Reshaping an antibody against a bacterial ribosomal subunit interface protein

A histidine at the start of a helix marks this site on the target, a bacterial ribosomal subunit interface protein. Both chains of the starting antibody Fv gather around it. The heavy chain also meets the loop leading into the helix, while the light chain runs along the helix and reaches a neighboring strand. All structures and binding outcomes here are predictions, with no affinity measurements behind them.

Target sequence: MSPVQITIKDVPASHVLEARILKKSAKLKHFFRHIIHCRIVVSLAQKHKQQGQLYSIHIDTAVPGKRFVITRKTSEDVYVAMRDAFKALERKLEEHTRKCQGRVKAHLGVLQNSL

Starting antibody: VH: QVQLQESGPGLVAPSQSLSITCTVSGFSLSRSEINWVRQPPGKGLEWLGMIQHDGSTAYNSALKSRLSISKDNSKSQVFLKMNSLHTDDTARYYCARFSTGGFGYWGQGTTVTVSS VL: DIVLTQSPASLSASVGETVTITCRASGNLGLVVAWYQQKQGKSPQLLVYYASRLKDGVPSRFSGSGSGTQYSLKINSLQPDDFGSYYCQHHDTTVTFGGGTKLEIK

Here is the predicted structure of the unmutated complex.
Amino acid sequence: MSPVQITIKDVPASHVLEARILKKSAKLKHFFRHIIHCRIVVSLAQKHKQQGQLYSIHIDTAVPGKRFVITRKTSEDVYVAMRDAFKALERKLEEHTRKCQGRVKAHLGVLQNSL
Amino acid sequence: QVQLQESGPGLVAPSQSLSITCTVSGFSLSRSEINWVRQPPGKGLEWLGMIQHDGSTAYNSALKSRLSISKDNSKSQVFLKMNSLHTDDTARYYCARFSTGGFGYWGQGTTVTVSS
Amino acid sequence: DIVLTQSPASLSASVGETVTITCRASGNLGLVVAWYQQKQGKSPQLLVYYASRLKDGVPSRFSGSGSGTQYSLKINSLQPDDFGSYYCQHHDTTVTFGGGTKLEIK
Repeated sequence: MSPVQITIKDVPASHVLEARILKKSAKLKHFFRHIIHCRIVVSLAQKHKQQGQLYSIHIDTAVPGKRFVITRKTSEDVYVAMRDAFKALERKLEEHTRKCQGRVKAHLGVLQNSL
Repeated sequence: QVQLQESGPGLVAPSQSLSITCTVSGFSLSRSEINWVRQPPGKGLEWLGMIQHDGSTAYNSALKSRLSISKDNSKSQVFLKMNSLHTDDTARYYCARFSTGGFGYWGQGTTVTVSS
Repeated sequence: DIVLTQSPASLSASVGETVTITCRASGNLGLVVAWYQQKQGKSPQLLVYYASRLKDGVPSRFSGSGSGTQYSLKINSLQPDDFGSYYCQHHDTTVTFGGGTKLEIK
């Protein structure tokens, strides 16, 4: 039972940030019970940019027979980048679920409303 | 190589203030989160508060009105101040560095006795 | 604030036995759970993080599990060096420890 891996690169360690990532991952697994692993990388994008600090989120998630990768959701606010990355992943997971069940609609609404 | 060491007054009278210094080495405070934890004799661990890399803080809600955490990155020191001491504040006081998922590095702790 | 209730408060076991310590929460912890070992006179040491991940160097006879509001630390094949106190921890904006479990080796 170690399906969630969190890697934080070039971003100072924070228990608040880690808790937020882990709680979003746990909620995701609650609604999509077939997830095999979920690897999340939080990094500080680019030292050369003149715009403050840009955070980058990468998520690699596997279910039986399929793998989903969310690359490079960025923001000056790491929590915004994280929210956007997880929303993108939820959409892909919900689309896959609809394909497997032949149904479209219900699951997207439930996940968004739980925020 | 990562080390934290607490230094405090030992004995303090009630109603006075407590000041403890956590001196660190082997890592940079400007990129680290430091937490304060205390343990009364024979009892469990109680989180007091923390200071993040950028200087922002959070505190135990029950103790918040009496606590202040600050740091000096250039001296590699973190400071805990607690006002209006009671005898119930007698404890071993630790500083600890947050690492992946928890507090991976701890000081040895310093005992503070509040007695009149 | 989240309240963590650890059980049992104390327990005795023989070398070679398997023991389980539980941590129950007043709300969903979202796998944000760590376990610490504290030997008498020493600082706490991190054993498990993210509910089930072993810190490097921790023997594989330790394992963490759980979800939602209930989490456990299991110690297989208890060794003499395992006696001491064990604490669960949750963190969010603030940090909360469980009340602790004292493990005595017979």

Numbering is sequential along each chain and follows no antibody scheme. Antibody residues are marked heavy-chain or light-chain, and each candidate is made from the running best and compared with it.

Candidate 1. The replacement is heavy-chain E33V, in CDR-H1. The original glutamate lies against target His15 and hydrogen bonds to its ring and backbone. The change is predicted to stabilize the complex, and it becomes part of the running best. Valine rests against target Ala13 and His15, and the surroundings adjust: heavy-chain Asn35 now bonds to His15, heavy-chain Arg31 pairs backbones with Ala13, and light-chain Asp92 forms a salt bridge with target Arg20. Some contacts go, including the bond from heavy-chain Gln52 to target Ser14. A small nonpolar side chain probably costs less to bury here than a charged one.

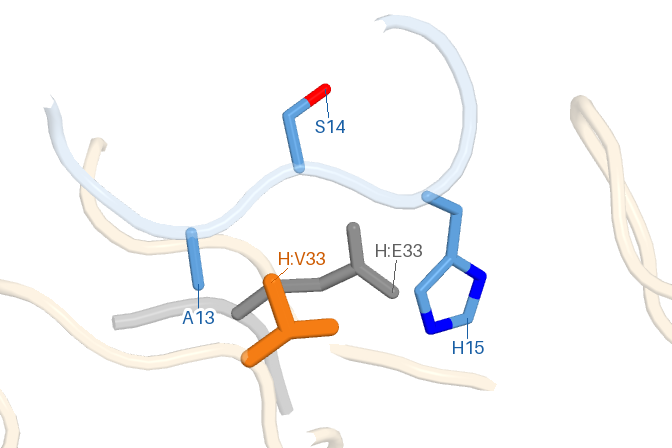
Heavy-chain E33V, with the old side chain in gray, the new one in orange, and target Ala13, Ser14 and His15 in blue. Throughout, dashed lines are the polar contacts of just the one model drawn; the text goes by what most predictions agree on, which may be fewer bonds.

Candidate 2. Heavy-chain H53R is paired with light-chain Y50E. The CDR-H2 histidine leans on target Pro12, while the CDR-L2 tyrosine covers target Ile6 and Leu22 and hydrogen bonds to Glu18. This candidate scores far below the running best and is dropped. No reliable binding arrangement emerges, so its contacts cannot be read. Glutamate would plausibly be unwelcome beside hydrophobic residues and another acid, but either replacement could be responsible.

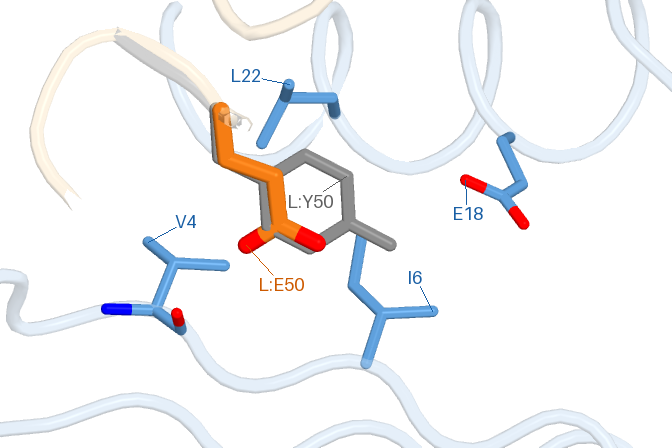
Light-chain Y50E, laid onto the earlier design's pose, with target Val4, Ile6, Glu18 and Leu22.

Candidate 3. Heavy-chain N35Q lengthens the CDR-H1 amide that hydrogen bonds to target His15. It is predicted to destabilize the complex greatly and is not kept. Glutamine only grazes His15, and the antibody shifts on the target. Heavy-chain Val33, Phe98 and Arg31 lose their respective contacts with target His15, Ser14 and the Asp10 backbone. The extra methylene seems not to fit, disturbing much more than its own contact.

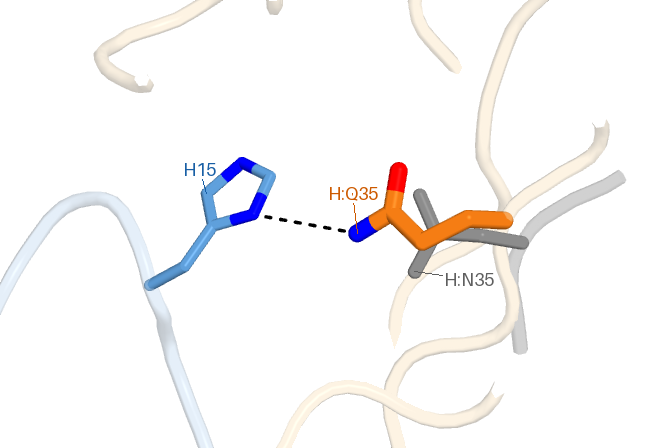
Heavy-chain N35Q beside target His15.

Candidate 4. Light-chain L31N puts an amide in CDR-L1, where leucine sits against Leu22 and Ala26 of the target helix. The result scores far below the running best, so leucine stays. Asparagine makes only faint contact with Leu22, and light-chain His91 loses its bond to the target His15 backbone. Although similar in size, a polar group is probably a poor cover for this nonpolar stretch.

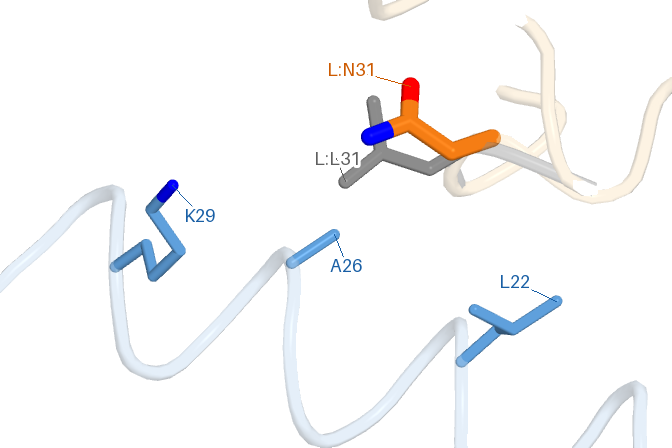
Light-chain L31N with target Leu22, Ala26 and Lys29.

Candidate 5. In CDR-L3, light-chain H91Y replaces a histidine that contacts target His15 and Ala19 and hydrogen bonds to the His15 backbone. The candidate scores above the running best and takes its place. Tyrosine lies against the same residues without that hydrogen bond. No new contact explains the gain, though the larger ring may fill the space more snugly.

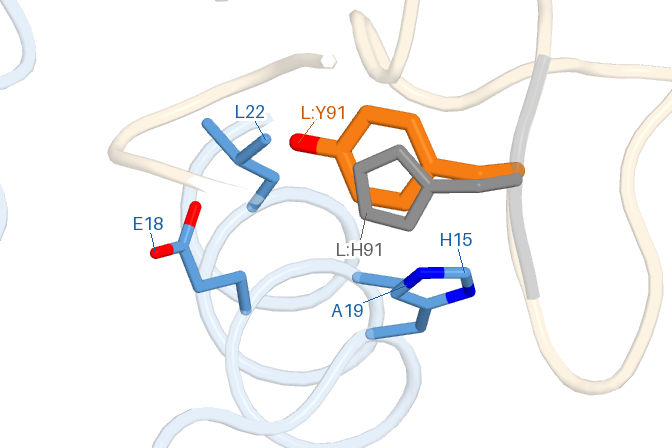
Light-chain H91Y with target His15, Glu18, Ala19 and Leu22.

Candidate 6. Heavy-chain T100Y introduces a ring into CDR-H3, where threonine just brushes target Glu18. Predicted stability is essentially unchanged, and threonine is retained. The tyrosine finds no lasting partner on the target, which suggests that its added surface goes unused.

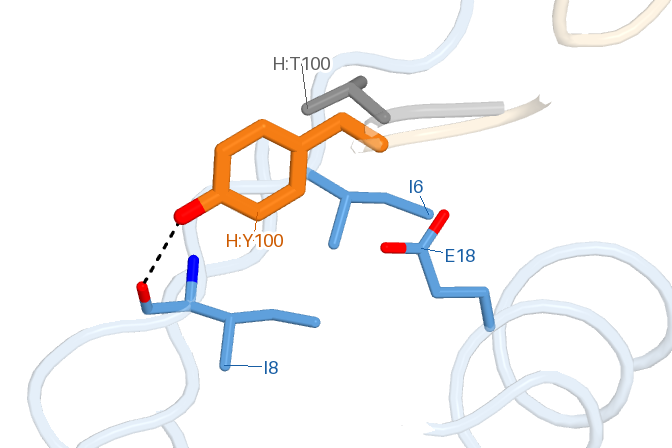
Heavy-chain T100Y with target Ile6, Ile8 and Glu18.

Candidate 7. Light-chain Y50F and S52L come together in CDR-L2. The tyrosine contacts target Ile6 and Leu22 and bonds to Glu18, while the serine scarcely reaches target Pro3. The pair scores level with the running best and is not adopted. Phenylalanine lies against Ile6, Glu18 and Leu22, leucine settles on Pro3, and light-chain Tyr91 gains a hydrogen bond to Glu18. That bond may make up for the missing hydroxyl.

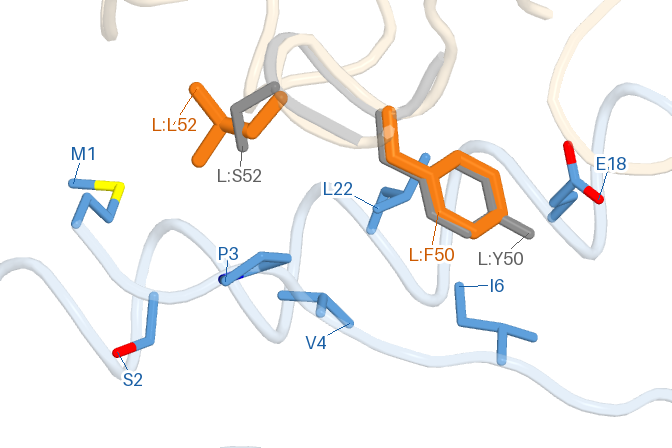
Light-chain Y50F and S52L with target residues including Pro3, Ile6, Glu18 and Leu22.

Candidate 8. The replacements are light-chain G30E and R53K. The CDR-L1 glycine skims target Leu22, Lys23 and Ala26, and the CDR-L2 arginine lightly meets target Ser2, Val4 and Gln5. Together they are predicted to destabilize the complex, and neither is kept. Glutamate contacts target Lys23 and forms a salt bridge with Lys27, while the new lysine is as loosely engaged as arginine was. These contacts do not explain the loss. One possibility is that the loop needs glycine's backbone freedom, although the pairing leaves the cause open.

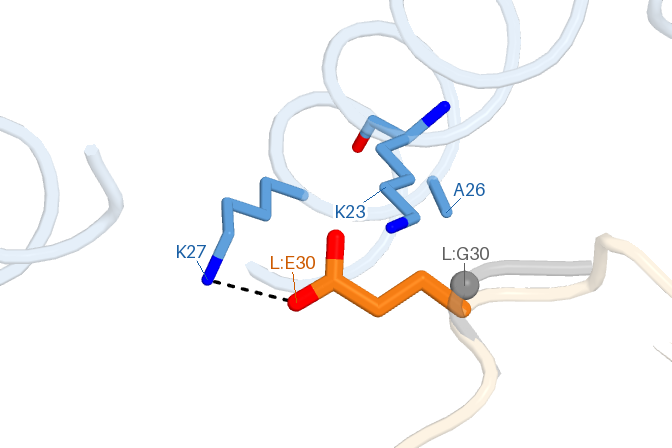
Light-chain G30E with target Lys23, Ala26 and Lys27.

Candidate 9. Light-chain Y50F now appears alone, removing the hydroxyl that bonds to target Glu18 from the ring covering Ile6 and Leu22. It scores about even with the running best, which keeps its tyrosine. Phenylalanine again contacts all of these residues, and light-chain Tyr91 again bonds to Glu18. The hydroxyl appears dispensable, at least when another donor is nearby.

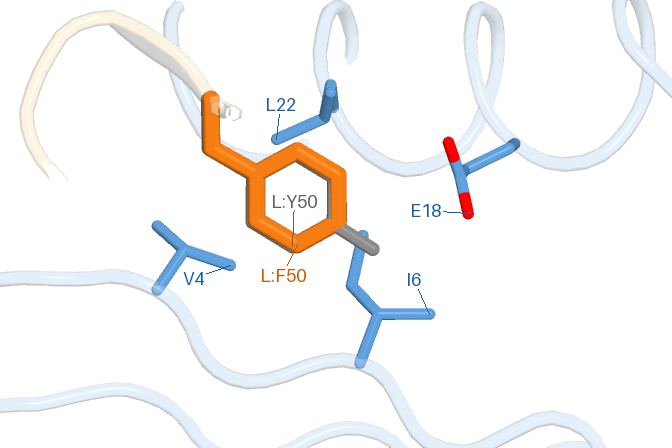
Light-chain Y50F with target Val4, Ile6, Glu18 and Leu22.

Candidate 10. Light-chain S52V and R53T alter the part of CDR-L2 facing the target's N-terminus. The serine has only glancing contact with target Pro3, as does the arginine with Ser2, Val4 and Gln5. This pair is predicted to stabilize the complex, and both are carried forward. Valine nestles against target Met1 and Pro3, while threonine only brushes Pro3 and Val4. Added nonpolar contact may help, as may shedding a long, flexible, charged side chain, but their shares cannot be separated.

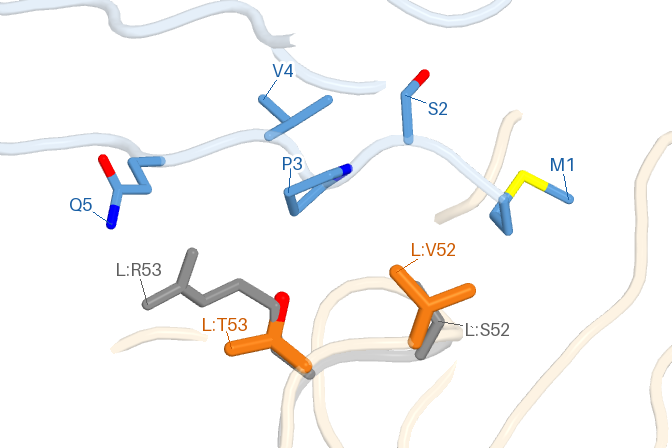
Light-chain S52V and R53T with target Met1 through Gln5.

Candidate 11. Light-chain Y50L substitutes a branched aliphatic group for the ring that spans target Ile6 and Leu22 and bonds to Glu18. A large destabilization is predicted, so the running best stands. Leucine holds on to Leu22 alone. Since phenylalanine is tolerated, the likely requirement is a broad aromatic ring that reaches both strand and helix.

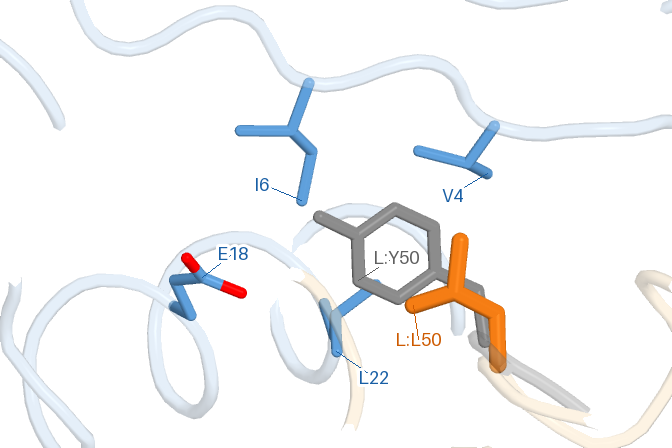
Light-chain Y50L with target Val4, Ile6, Glu18 and Leu22.

Candidate 12. Heavy-chain N35L exchanges the amide bonded to target His15 for a nonpolar group of similar length. The candidate roughly ties with the running best and is set aside. Leucine has no consistent target contact, and heavy-chain Val33 loses target Ala13. However, heavy-chain Gln52 and the light-chain Asp92 backbone now engage His15, perhaps compensating. Taken with the glutamine result, this suggests that length matters more here than the hydrogen bond.

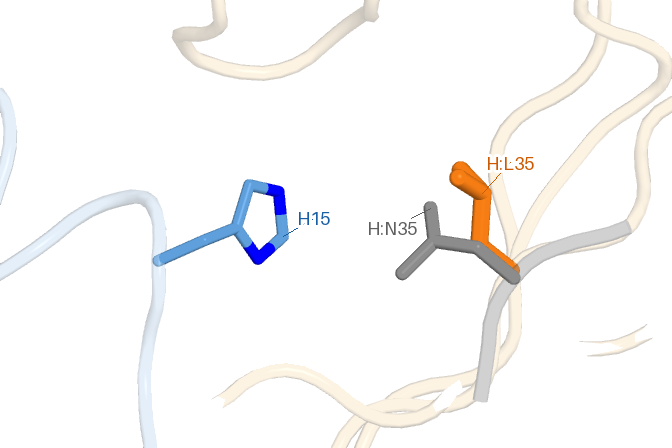
Heavy-chain N35L beside target His15.

Candidate 13. Light-chain V32R accompanies light-chain Y50F. The CDR-L1 valine sits among target Ala19, Leu22 and Lys23, and the tyrosine meets Ile6, Glu18 and Leu22. The combination scores far below the running best and is discarded. Arginine keeps valine's partners, but phenylalanine misses Ile6. Across the interface, heavy-chain Val33 slips from target Ala13 and His15 to Ser14, and heavy-chain Arg31 loses its backbone bond to Ala13. Because Y50F alone was neutral earlier, arginine is the likely cause, bringing bulk and positive charge next to target Lys23.

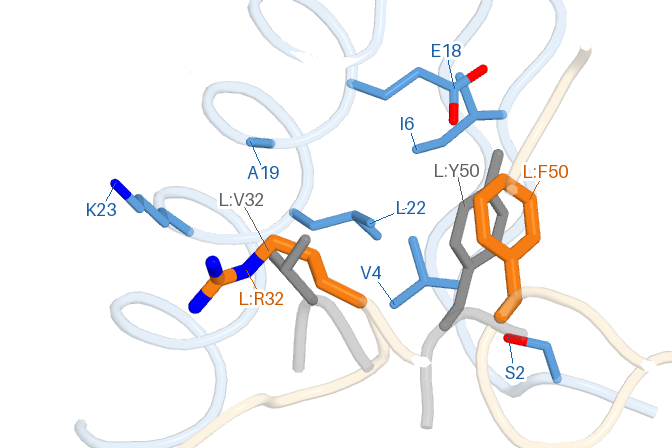
Light-chain V32R and Y50F with target residues including Ile6, Glu18, Ala19, Leu22 and Lys23.

Candidate 14. Heavy-chain S32R is combined with light-chain Y50L. The CDR-H1 serine hardly reaches target Ala13, whereas the tyrosine engages Ile6, Glu18 and Leu22. These changes are predicted to destabilize the complex sharply and are not retained. Arginine remains marginal, leucine again reaches only Leu22, and heavy-chain Arg31 lets go of target Asp10, Pro12 and Ala13. Y50L alone causes a large drop, so the arginine's own effect is unclear, but it offers no rescue.

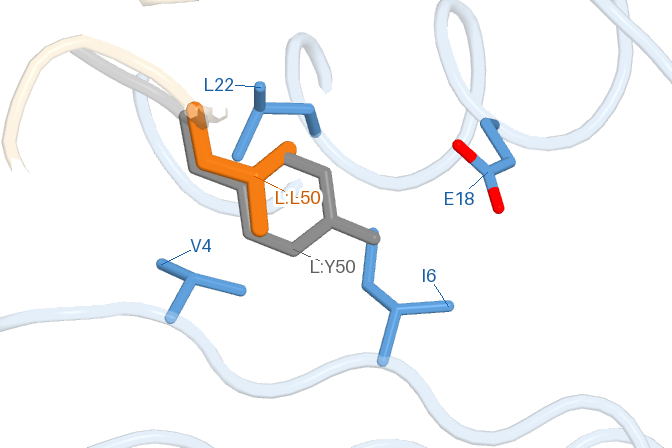
Light-chain Y50L near target Val4, Ile6, Glu18 and Leu22.

Candidate 15. Light-chain G30K adds a long basic side chain where glycine skims target Leu22, Lys23 and Ala26. It scores below the running best, and glycine remains. The new lysine lies against target Lys23, where like charges may repel. Yet the candidate with glutamate here also lost ground, so a preference for glycine's small size or flexibility would better fit both results.

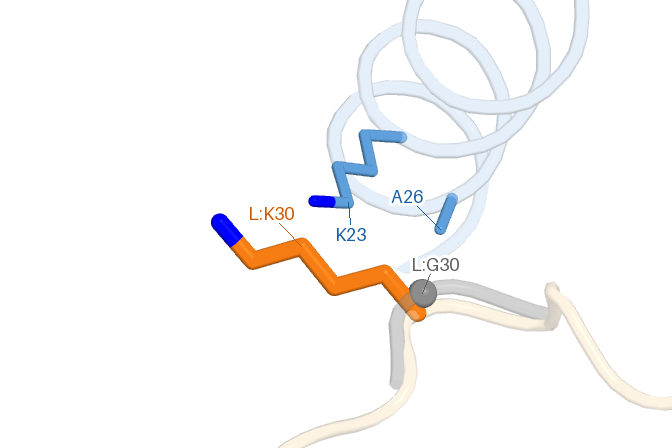
Light-chain G30K with target Lys23 and Ala26.

Candidate 16. Heavy-chain V33E and light-chain Y91H restore the starting residues around target His15. Valine and tyrosine both contact it, along with target Ala13 and Ala19 respectively. The reversion is predicted to destabilize the complex strongly and is rejected. Hydrogen bonds to His15 return from both restored residues and from the backbones of light-chain Asp92 and Thr93, while the one from heavy-chain Asn35 disappears. The richer network apparently fails to repay the cost of taking polar groups out of water.

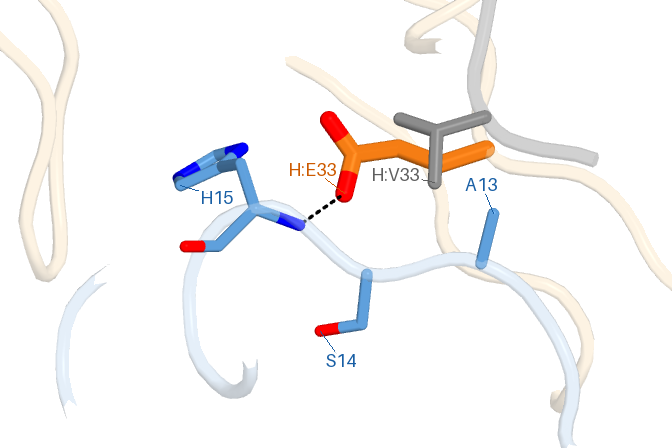
Heavy-chain V33E with target Ala13, Ser14 and His15.

Candidate 17. Heavy-chain R31F replaces a CDR-H1 arginine that rests on target Pro12, bonds to the Asp10 backbone and pairs backbones with Ala13. Predicted stability hardly moves, and arginine is kept. Phenylalanine spreads over target Asp10, Val11 and Pro12 and preserves the backbone pairing. Its wider contact seems to offset the lost bond to Asp10.

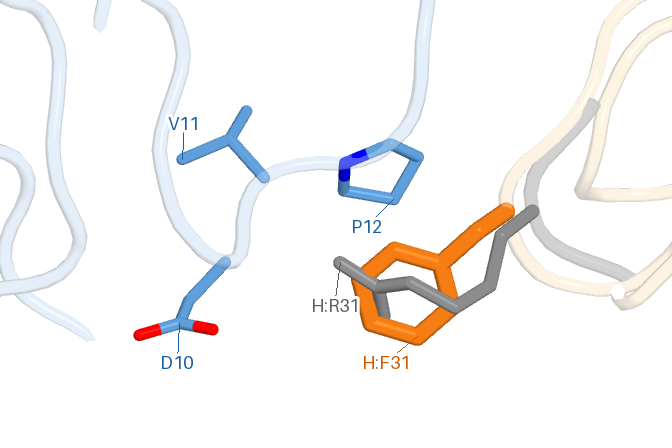
Heavy-chain R31F with target Asp10, Val11 and Pro12.

The overall best is candidate 10, which carries heavy-chain E33V and light-chain S52V, R53T and H91Y. It scores far above the starting antibody, and its interface is predicted with confidence.

Final antibody: VH: QVQLQESGPGLVAPSQSLSITCTVSGFSLSRSVINWVRQPPGKGLEWLGMIQHDGSTAYNSALKSRLSISKDNSKSQVFLKMNSLHTDDTARYYCARFSTGGFGYWGQGTTVTVSS VL: DIVLTQSPASLSASVGETVTITCRASGNLGLVVAWYQQKQGKSPQLLVYYAVTLKDGVPSRFSGSGSGTQYSLKINSLQPDDFGSYYCQHYDTTVTFGGGTKLEIK

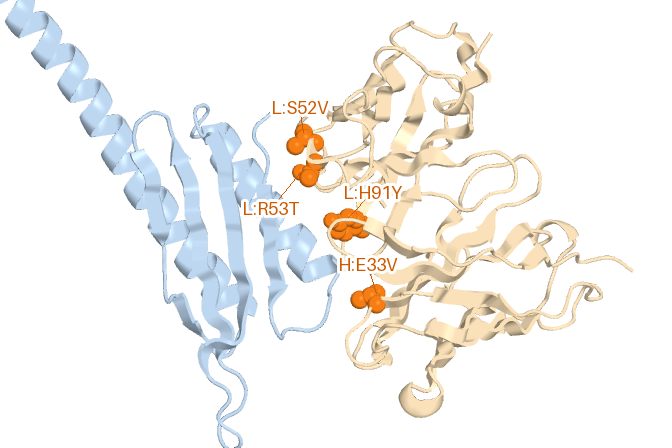
The whole final complex, with the target in pale blue, the antibody in pale orange, and side chains that differ from the start as orange spheres.

The predictions favor a close-fitting, largely uncharged enclosure for target His15, with valine at heavy-chain 33 and tyrosine at light-chain 91. Heavy-chain Met50 and Phe98 also line it, though neither was varied. Heavy-chain 35 accepts asparagine or leucine, and heavy-chain 31 holds the preceding target loop with either arginine or phenylalanine.

Along the target helix, the models prefer nonpolar light-chain Leu31 and compact Val32, with glycine beside them at position 30. Light-chain 50 calls for an aromatic ring, tyrosine or phenylalanine, to bridge target Ile6 and Leu22. Near the target's N-terminus, light-chain Val52 and Thr53 are favored as a pair.

The predictions argue against glutamate at heavy-chain 33, the longer glutamine at heavy-chain 35, a polar amide at light-chain 31, long charged side chains at light-chain 30 or 32, and loss of the ring at light-chain 50. At this site they generally reward well-fitted nonpolar contact more than additional hydrogen bonds or salt bridges.